# A nanobody against a Carnobacterium DUF3006 protein

The surface covered by this nanobody was a patch of β-strands and neighboring loops on a DUF3006 domain-containing protein from Carnobacterium, with hydrophobic side chains lying among polar and charged ones. Every complex described here was modeled, and every binding outcome was predicted from those models rather than measured.

Target sequence: MKMVLEEIEGDLARFIPDEGASFHVKKSLLPEKYQIGEVYEVTISEGQVSMIEPLKEETQERLAKMRQKRKKLLNKRKK

Starting nanobody: QVQLVESGGGLVQAGGSLRLSCAASGRTSSIQATGWFRQAPGKEREFVAAIIGVDGSTYYADSVKGRFTISRDNAKNTVYLQMNSLKPEDTAVYYCAAMVVFENLNPEENYDYWGQGTQVTVSS

Modelled complex:
Amino acid sequence: MKMVLEEIEGDLARFIPDEGASFHVKKSLLPEKYQIGEVYEVTISEGQVSMIEPLKEETQERLAKMRQKRKKLLNKRKK
Amino acid sequence: QVQLVESGGGLVQAGGSLRLSCAASGRTSSIQATGWFRQAPGKEREFVAAIIGVDGSTYYADSVKGRFTISRDNAKNTVYLQMNSLKPEDTAVYYCAAMVVFENLNPEENYDYWGQGTQVTVSS
């Protein structure tokens, strides 16, 4: 399941999926070099988190789409 | 805070069916998973089934797979346990429980809020 790491508060990490409610886990389950705002693949197996891995390509694709949308909106306002 | 109230327990003959309900109130948006546990007389409380809030995926103890189905109605903040093909060994007090930080679904110590329990008795 693809989720964005939205927030770290104390020892808790909050993820936002594309659809549905937020997902809360212990910060200790994150990879050592986590980054807020990155997209992660979160895998649940046998009733527990088995993997949280960054999706670097997906993150960059989403950021590029946001920059393009912002650029179009700014050009529209200038006209 | 979260409050949980079970209902639907009772006496049923072997081979019969019951549906348990777990109604949640309070800060229900904080619930990450809802589980059912059961405790037979003289035994430790054991995991039965759970449903995960984020994706609705379900998990079952081996002893109930194929006979029990956990489901939810988000509009009513209610989780159900449909129990079919009941056996005398299913006789227990059934508890629903809610987890607000997602962890392993099996250990009862990972669940933060508990209902009062509802008795299920399966006669032979």

Numbering runs sequentially along each chain, not by an antibody scheme. Each mutant was built on the running best, initially the starting design, and compared with it. All mutations were in the nanobody's binding loops, CDR1 to CDR3.

## CDR3 along the target's His24 strand

The first mutation, p.Val100Thr, replaced a valine that only grazed target His24. Predicted binding was stronger, and the mutant became the running best. Threonine touched His24 just as lightly, so the contacts did not explain the gain.

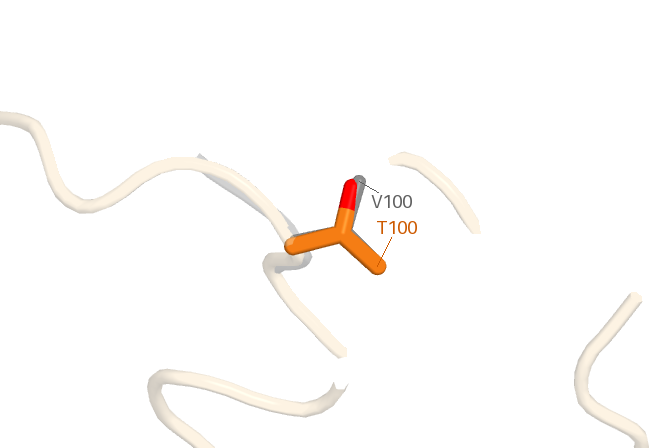
The p.Val100Thr site, with the old side chain gray and the new one orange; target residues, blue in these close-ups, are too distant to be drawn here. Here and below, any dashes link polar atoms that lie close in one sampled model; the text follows the consensus of the predictions, so the two can differ.

Next, p.Val101Ala, p.Phe102Ile and p.Glu103Pro came together. Val101 had rested on target Leu12, Val25 and Lys26, and Glu103 on Lys26. Phe102 had packed against target Phe23, Ile44, Gln48 and Val49, its backbone hydrogen-bonded to that of His24. Predicted binding was far weaker, and no reliable pose emerged. Smaller hydrophobic side chains and a backbone-restricting proline could each have contributed.

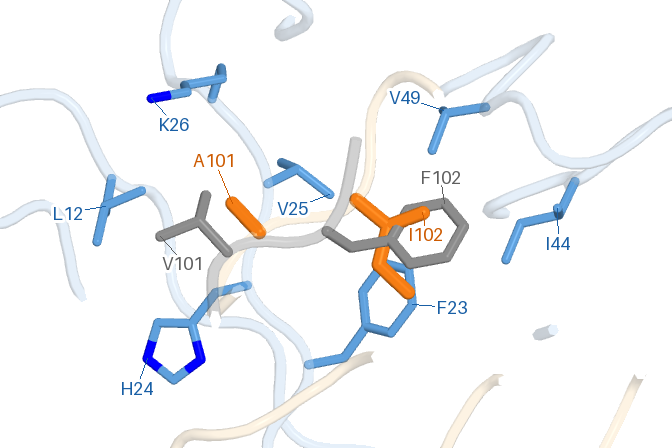
The p.Phe102Ile and p.Val101Ala sites with target Leu12, Phe23 to Lys26, Ile44 and Val49.

With p.Val101Lys, a long, charged side chain replaced the valine lying on target Leu12, Val25 and Lys26. This weakened predicted binding. Lysine kept Leu12 and formed a salt bridge with target Asp11, but left Val25 and Lys26. Binder Phe102 gained a backbone hydrogen bond to Lys26, while binder Gln32 lost its bond to target Ser22 and binder Val54 lost target Met3 and Pro17. The new polar contacts apparently could not repay the disturbed fit.

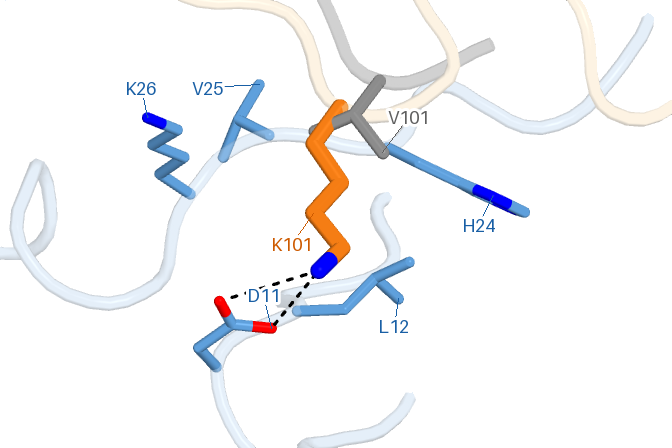
The p.Val101Lys site with target Asp11, Leu12 and His24 to Lys26.

## CDR3 near target Gly47, Gln48 and His24

The mutation p.Asn104Ser shortened a residue that both packed on target Gln48 and hydrogen-bonded to it. Predicted binding came out weaker. Serine preserved the hydrogen bond but not the packing, suggesting that contact with the body of Gln48 mattered.

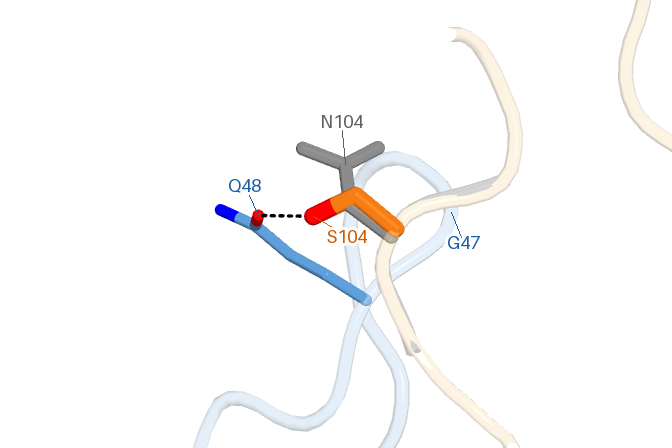
The p.Asn104Ser site with target Gly47 and Gln48.

Binder Leu105, the site of p.Leu105Val, lay against target Gly47 and shared a backbone hydrogen bond with it. The mutant had stronger predicted binding and took over as the running best. Valine made the same contacts. Its β-branched shape may have favored the backbone conformation needed for that bond.

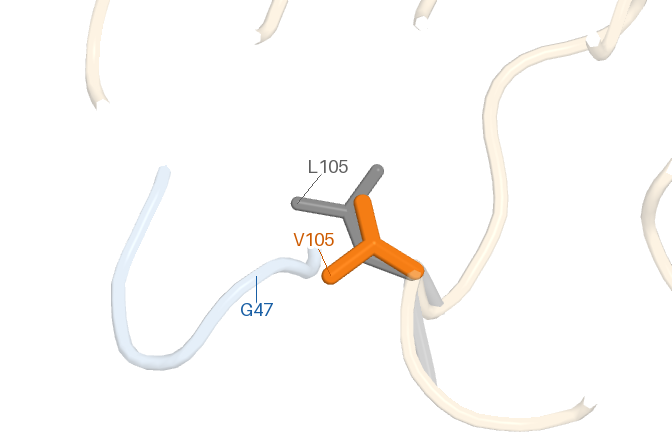
The p.Leu105Val site with target Gly47.

Then p.Thr100Ser removed a methyl group from the threonine that brushed target His24. Predicted binding was essentially unchanged, so threonine stayed. Serine also brushed His24, and binder Phe102 picked up target Val25. Either small hydroxyl-bearing residue seemed to serve here.

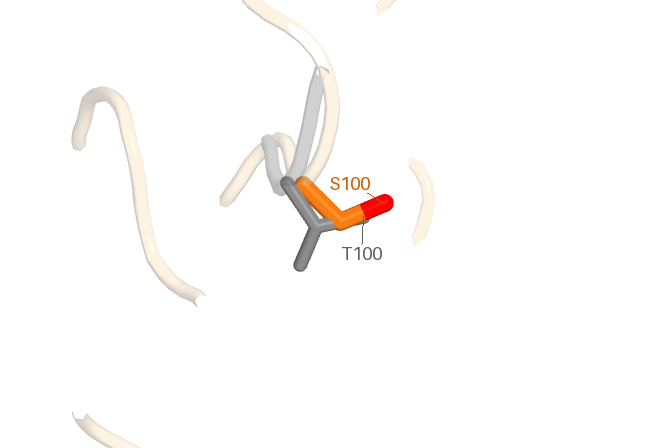
The p.Thr100Ser site, with no target residue close enough to draw.

## Contacts across the three loops

One mutant combined p.Gln32Asp, p.Ile52Phe and p.Asn104Val. Gln32 had hydrogen-bonded to the backbone of target Ser22 and His24 and packed on Phe23 and His24. Ile52 had touched target Ile44, and Asn104 target Gln48. The prediction was for much weaker binding, without a trustworthy pose. Aspartate lacks glutamine's reach and its hydrogen-bond donor, and phenylalanine might have crowded Ile44, but no single cause could be isolated.

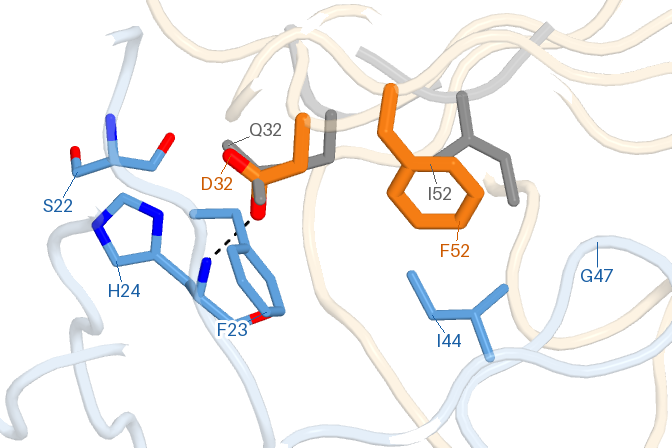
The p.Gln32Asp and p.Ile52Phe sites with target Ser22 to His24, Ile44 and Gly47.

In p.Asn104Arg, the asparagine, which in the running best simply packed on target Gln48, gave way to a longer residue. Predicted binding stayed about level, and the mutation was not kept. Arginine also packed on Gln48, while binder Phe102 added target Val25. Together with the serine result, this suggested that reaching Gln48 mattered more than hydrogen-bonding to it.

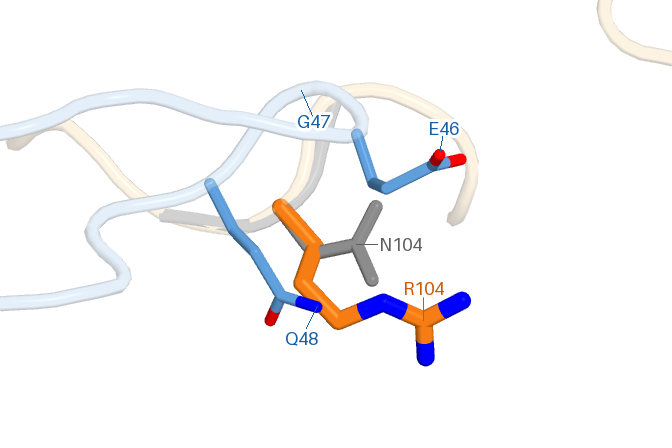
The p.Asn104Arg site with target Glu46, Gly47 and Gln48.

The single mutation p.Phe102Val removed the ring that lay among target Phe23, Ile44, Gln48 and Val49. Predicted binding became far weaker. Valine retained the backbone bond to His24 but packed only on Phe23, and binder Gln32 stopped packing on His24. The small side chain probably left this hydrophobic site underfilled.

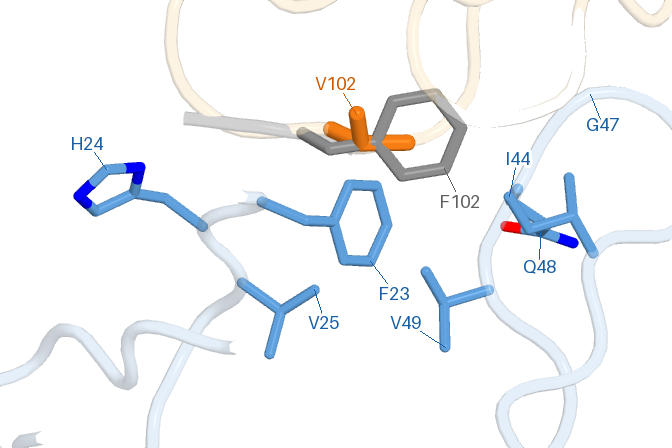
The p.Phe102Val site with target Phe23 to Val25, Ile44 and Gly47 to Val49.

Another mutant carried p.Val54Leu, p.Asn104Arg and p.Pro107Ser. Val54 had covered target Met1, Met3, Pro17 and Phe23, Asn104 had leaned on Gln48, and Pro107 had no lasting target contact. Predicted binding hardly moved, and none was retained. Leucine lost only Pro17, arginine packed on and hydrogen-bonded to Gln48, and serine made no steady contact. Binder Glu103 also gained contact with target Lys26. The mutations may have been individually neutral or may have offset one another.

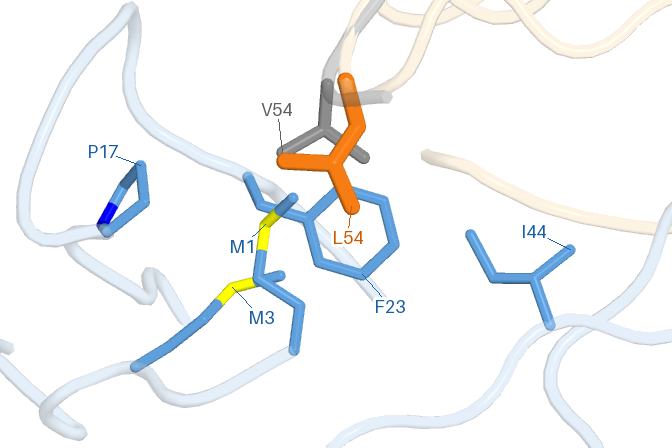
The p.Val54Leu site with target Met1, Met3, Pro17, Phe23 and Ile44.

## CDR2 beside target Glu46, with CDR1

The mutation p.Tyr59His exchanged the ring resting on target Glu46 and Gly47 for a smaller one. Binding was predicted to be similar, and tyrosine remained. Histidine kept both contacts and hydrogen-bonded to the Gly47 backbone. Such a bond may earn little when it merely replaces one to water.

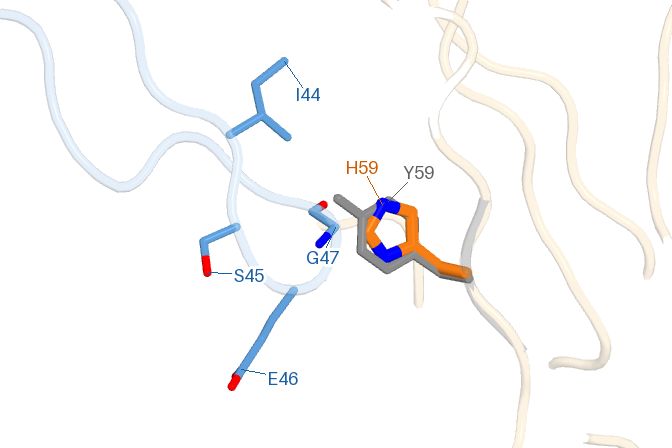
The p.Tyr59His site with target Ile44 to Gly47.

The mutations p.Ser29Phe, p.Ile31Thr and p.Tyr59Lys were made together. Neither Ser29 nor Ile31 had touched the target consistently, whereas Tyr59 lay on Glu46 and Gly47. Predicted binding was stronger, and all three entered the running best. Phe29 skimmed target Ala21, Thr31 made no steady contact, and Lys59 packed on Glu46 and hydrogen-bonded to its backbone. A positive charge could suit that acidic neighbor, but no salt bridge appeared, and the gain could not be assigned to one mutation.

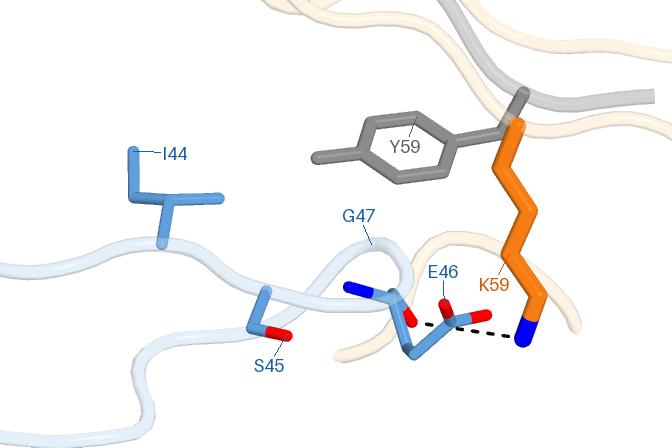
The p.Tyr59Lys site with target Ile44 to Gly47.

## The patch around target Phe23 and its rim

With p.Phe102Tyr, a hydroxyl was added to the ring that now touched target Phe23, Val25, Ile44, Gln48 and Val49 and whose backbone paired with His24. Predicted binding was much weaker. Tyrosine kept most of these contacts, lost Val25, and packed on Gly47 while hydrogen-bonding to its backbone. Binder Asp55 gained target Met1. The contacts alone did not explain so large a loss; burying the hydroxyl may have been costly.

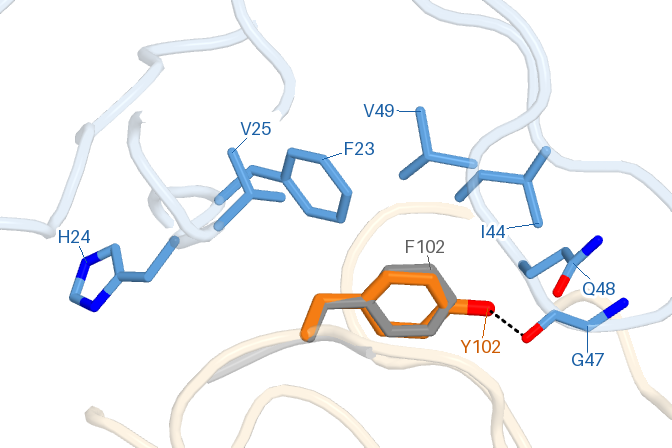
The p.Phe102Tyr site with target Phe23 to Val25, Ile44 and Gly47 to Val49.

The same p.Phe102Tyr was then joined by p.Asn104Ala and p.Val105Trp. Besides Phe102's hydrophobic site, these involved Asn104's packing and hydrogen bond with target Gln48, and Val105's with Gly47. Far weaker binding was predicted, and the pose was uncertain. Tyrosine alone had been enough for a large loss, so the effects of the other mutations remained unknown.

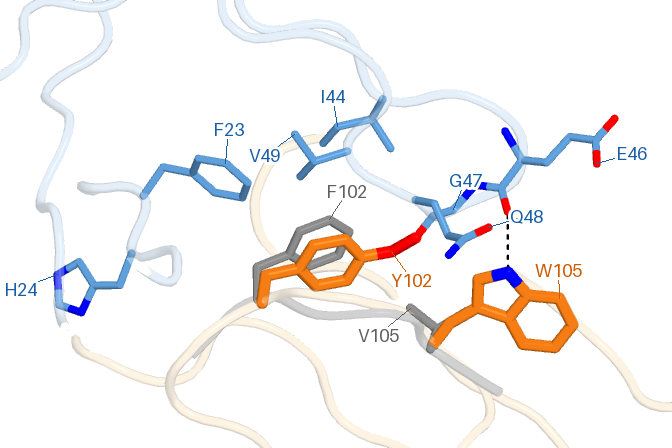
The p.Phe102Tyr and p.Val105Trp sites with target Phe23, His24, Ile44 and Glu46 to Val49.

A further mutant brought together p.Phe29Tyr, p.Gln32Asn and p.Phe102Val. Phe29 had grazed target Ala21, Gln32 had held Ser22 to His24, and Phe102 had occupied the site between Phe23 and Val49. Predicted binding was far weaker, with no dependable placement of the nanobody. Valine at 102 could have accounted for this, though the shorter Asn32 might also have missed the target backbone.

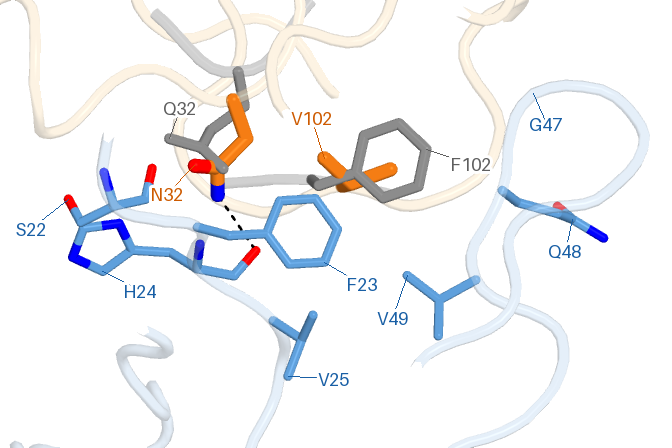
The p.Phe102Val and p.Gln32Asn sites with target Ser22 to Val25 and Gly47 to Val49.

The mutation p.Lys59Leu removed the charge from a residue that packed on target Glu46 and bonded to its backbone. It made little difference to predicted binding, and lysine stayed. Leucine kept the packing without the bond, and binder Asn104 lost its hydrogen bond to target Gln48. Neither those bonds nor the charge seemed essential.

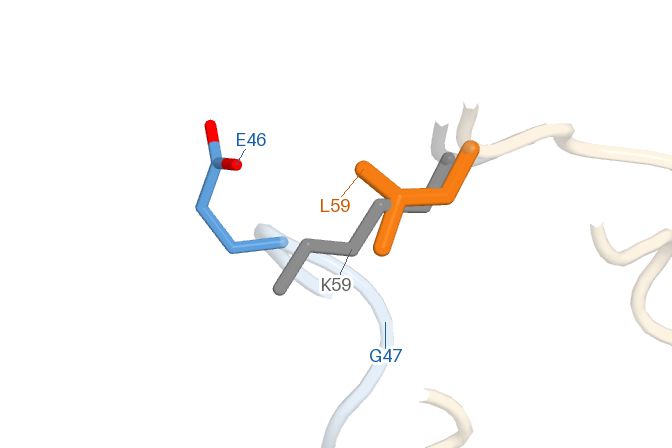
The p.Lys59Leu site with target Glu46 and Gly47.

On its own, p.Phe29Tyr altered the ring that just reached target Ala21. Predicted binding was comparable, and the running best stood. Tyrosine had no steady target contact, implying that the touch on Ala21 contributed little.

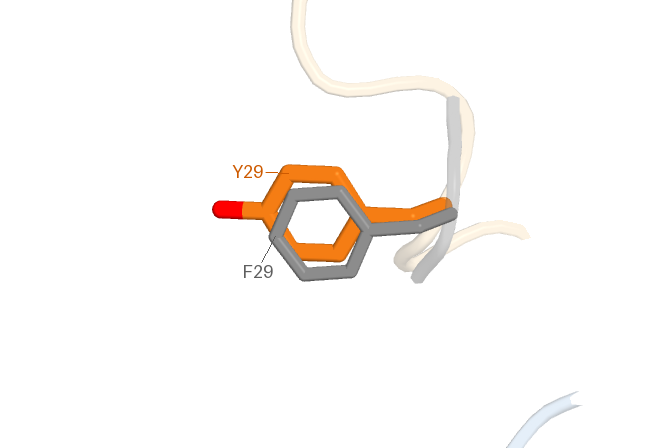
The p.Phe29Tyr site, with no target residue near enough to draw.

In p.Phe102His, a smaller, polar ring replaced the one packed on target Phe23, Val25, Ile44, Gln48 and Val49. The result was much weaker predicted binding. Histidine kept the His24 backbone pairing and hydrogen-bonded to the Gly47 backbone, but packed only on Phe23. As with tyrosine, a new hydrogen bond apparently could not substitute for phenylalanine's nonpolar fit.

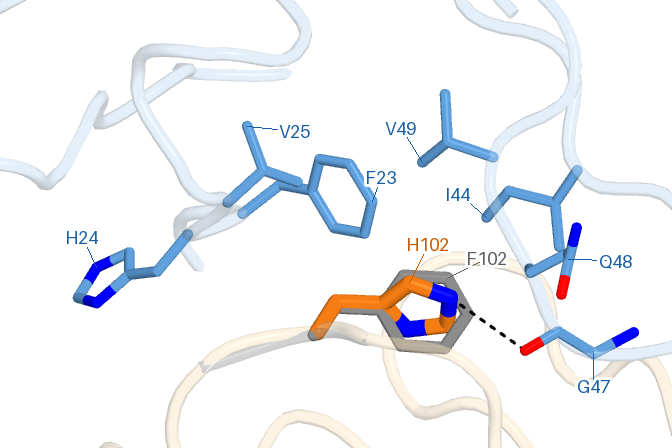
The p.Phe102His site with target Phe23 to Val25, Ile44 and Gly47 to Val49.

## The whole interface

The best design carried p.Ser29Phe, p.Ile31Thr, p.Tyr59Lys, p.Val100Thr and p.Leu105Val. Its predicted binding was far stronger than the starting nanobody's, and its interface was modeled with confidence.

Best design: QVQLVESGGGLVQAGGSLRLSCAASGRTFSTQATGWFRQAPGKEREFVAAIIGVDGSTKYADSVKGRFTISRDNAKNTVYLQMNSLKPEDTAVYYCAAMTVFENVNPEENYDYWGQGTQVTVSS

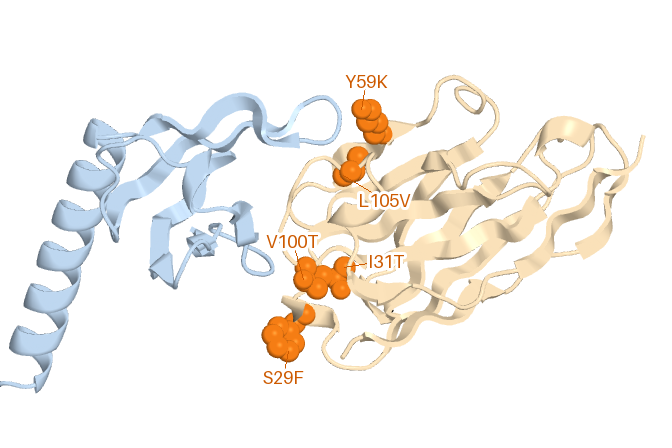
The final complex, with the target pale blue, the binder pale orange and the side chains that differ from the start as orange spheres.

Above all, the predictions favored phenylalanine at binder position 102, set among target Phe23, Val25, Ile44, Gln48 and Val49. Around it they favored valine over lysine at 101, threonine or serine at 100, a residue long enough to pack on target Gln48 at 104, and valine over leucine at 105. Backbone hydrogen bonds tied positions 102 and 105 to target His24 and Gly47.

Binder Gln32 held the target's Ser22 to His24 stretch, while Ile52 and Val54 supplied hydrophobic cover for target Ile44, Met1, Met3 and Phe23, although none of these binder residues was tested alone. Positions 29 and 59 tolerated the alternatives tried singly. The predictions argued against a smaller or more polar residue at 102, and against giving up existing packing for a new hydrogen bond or salt bridge in the middle of the interface.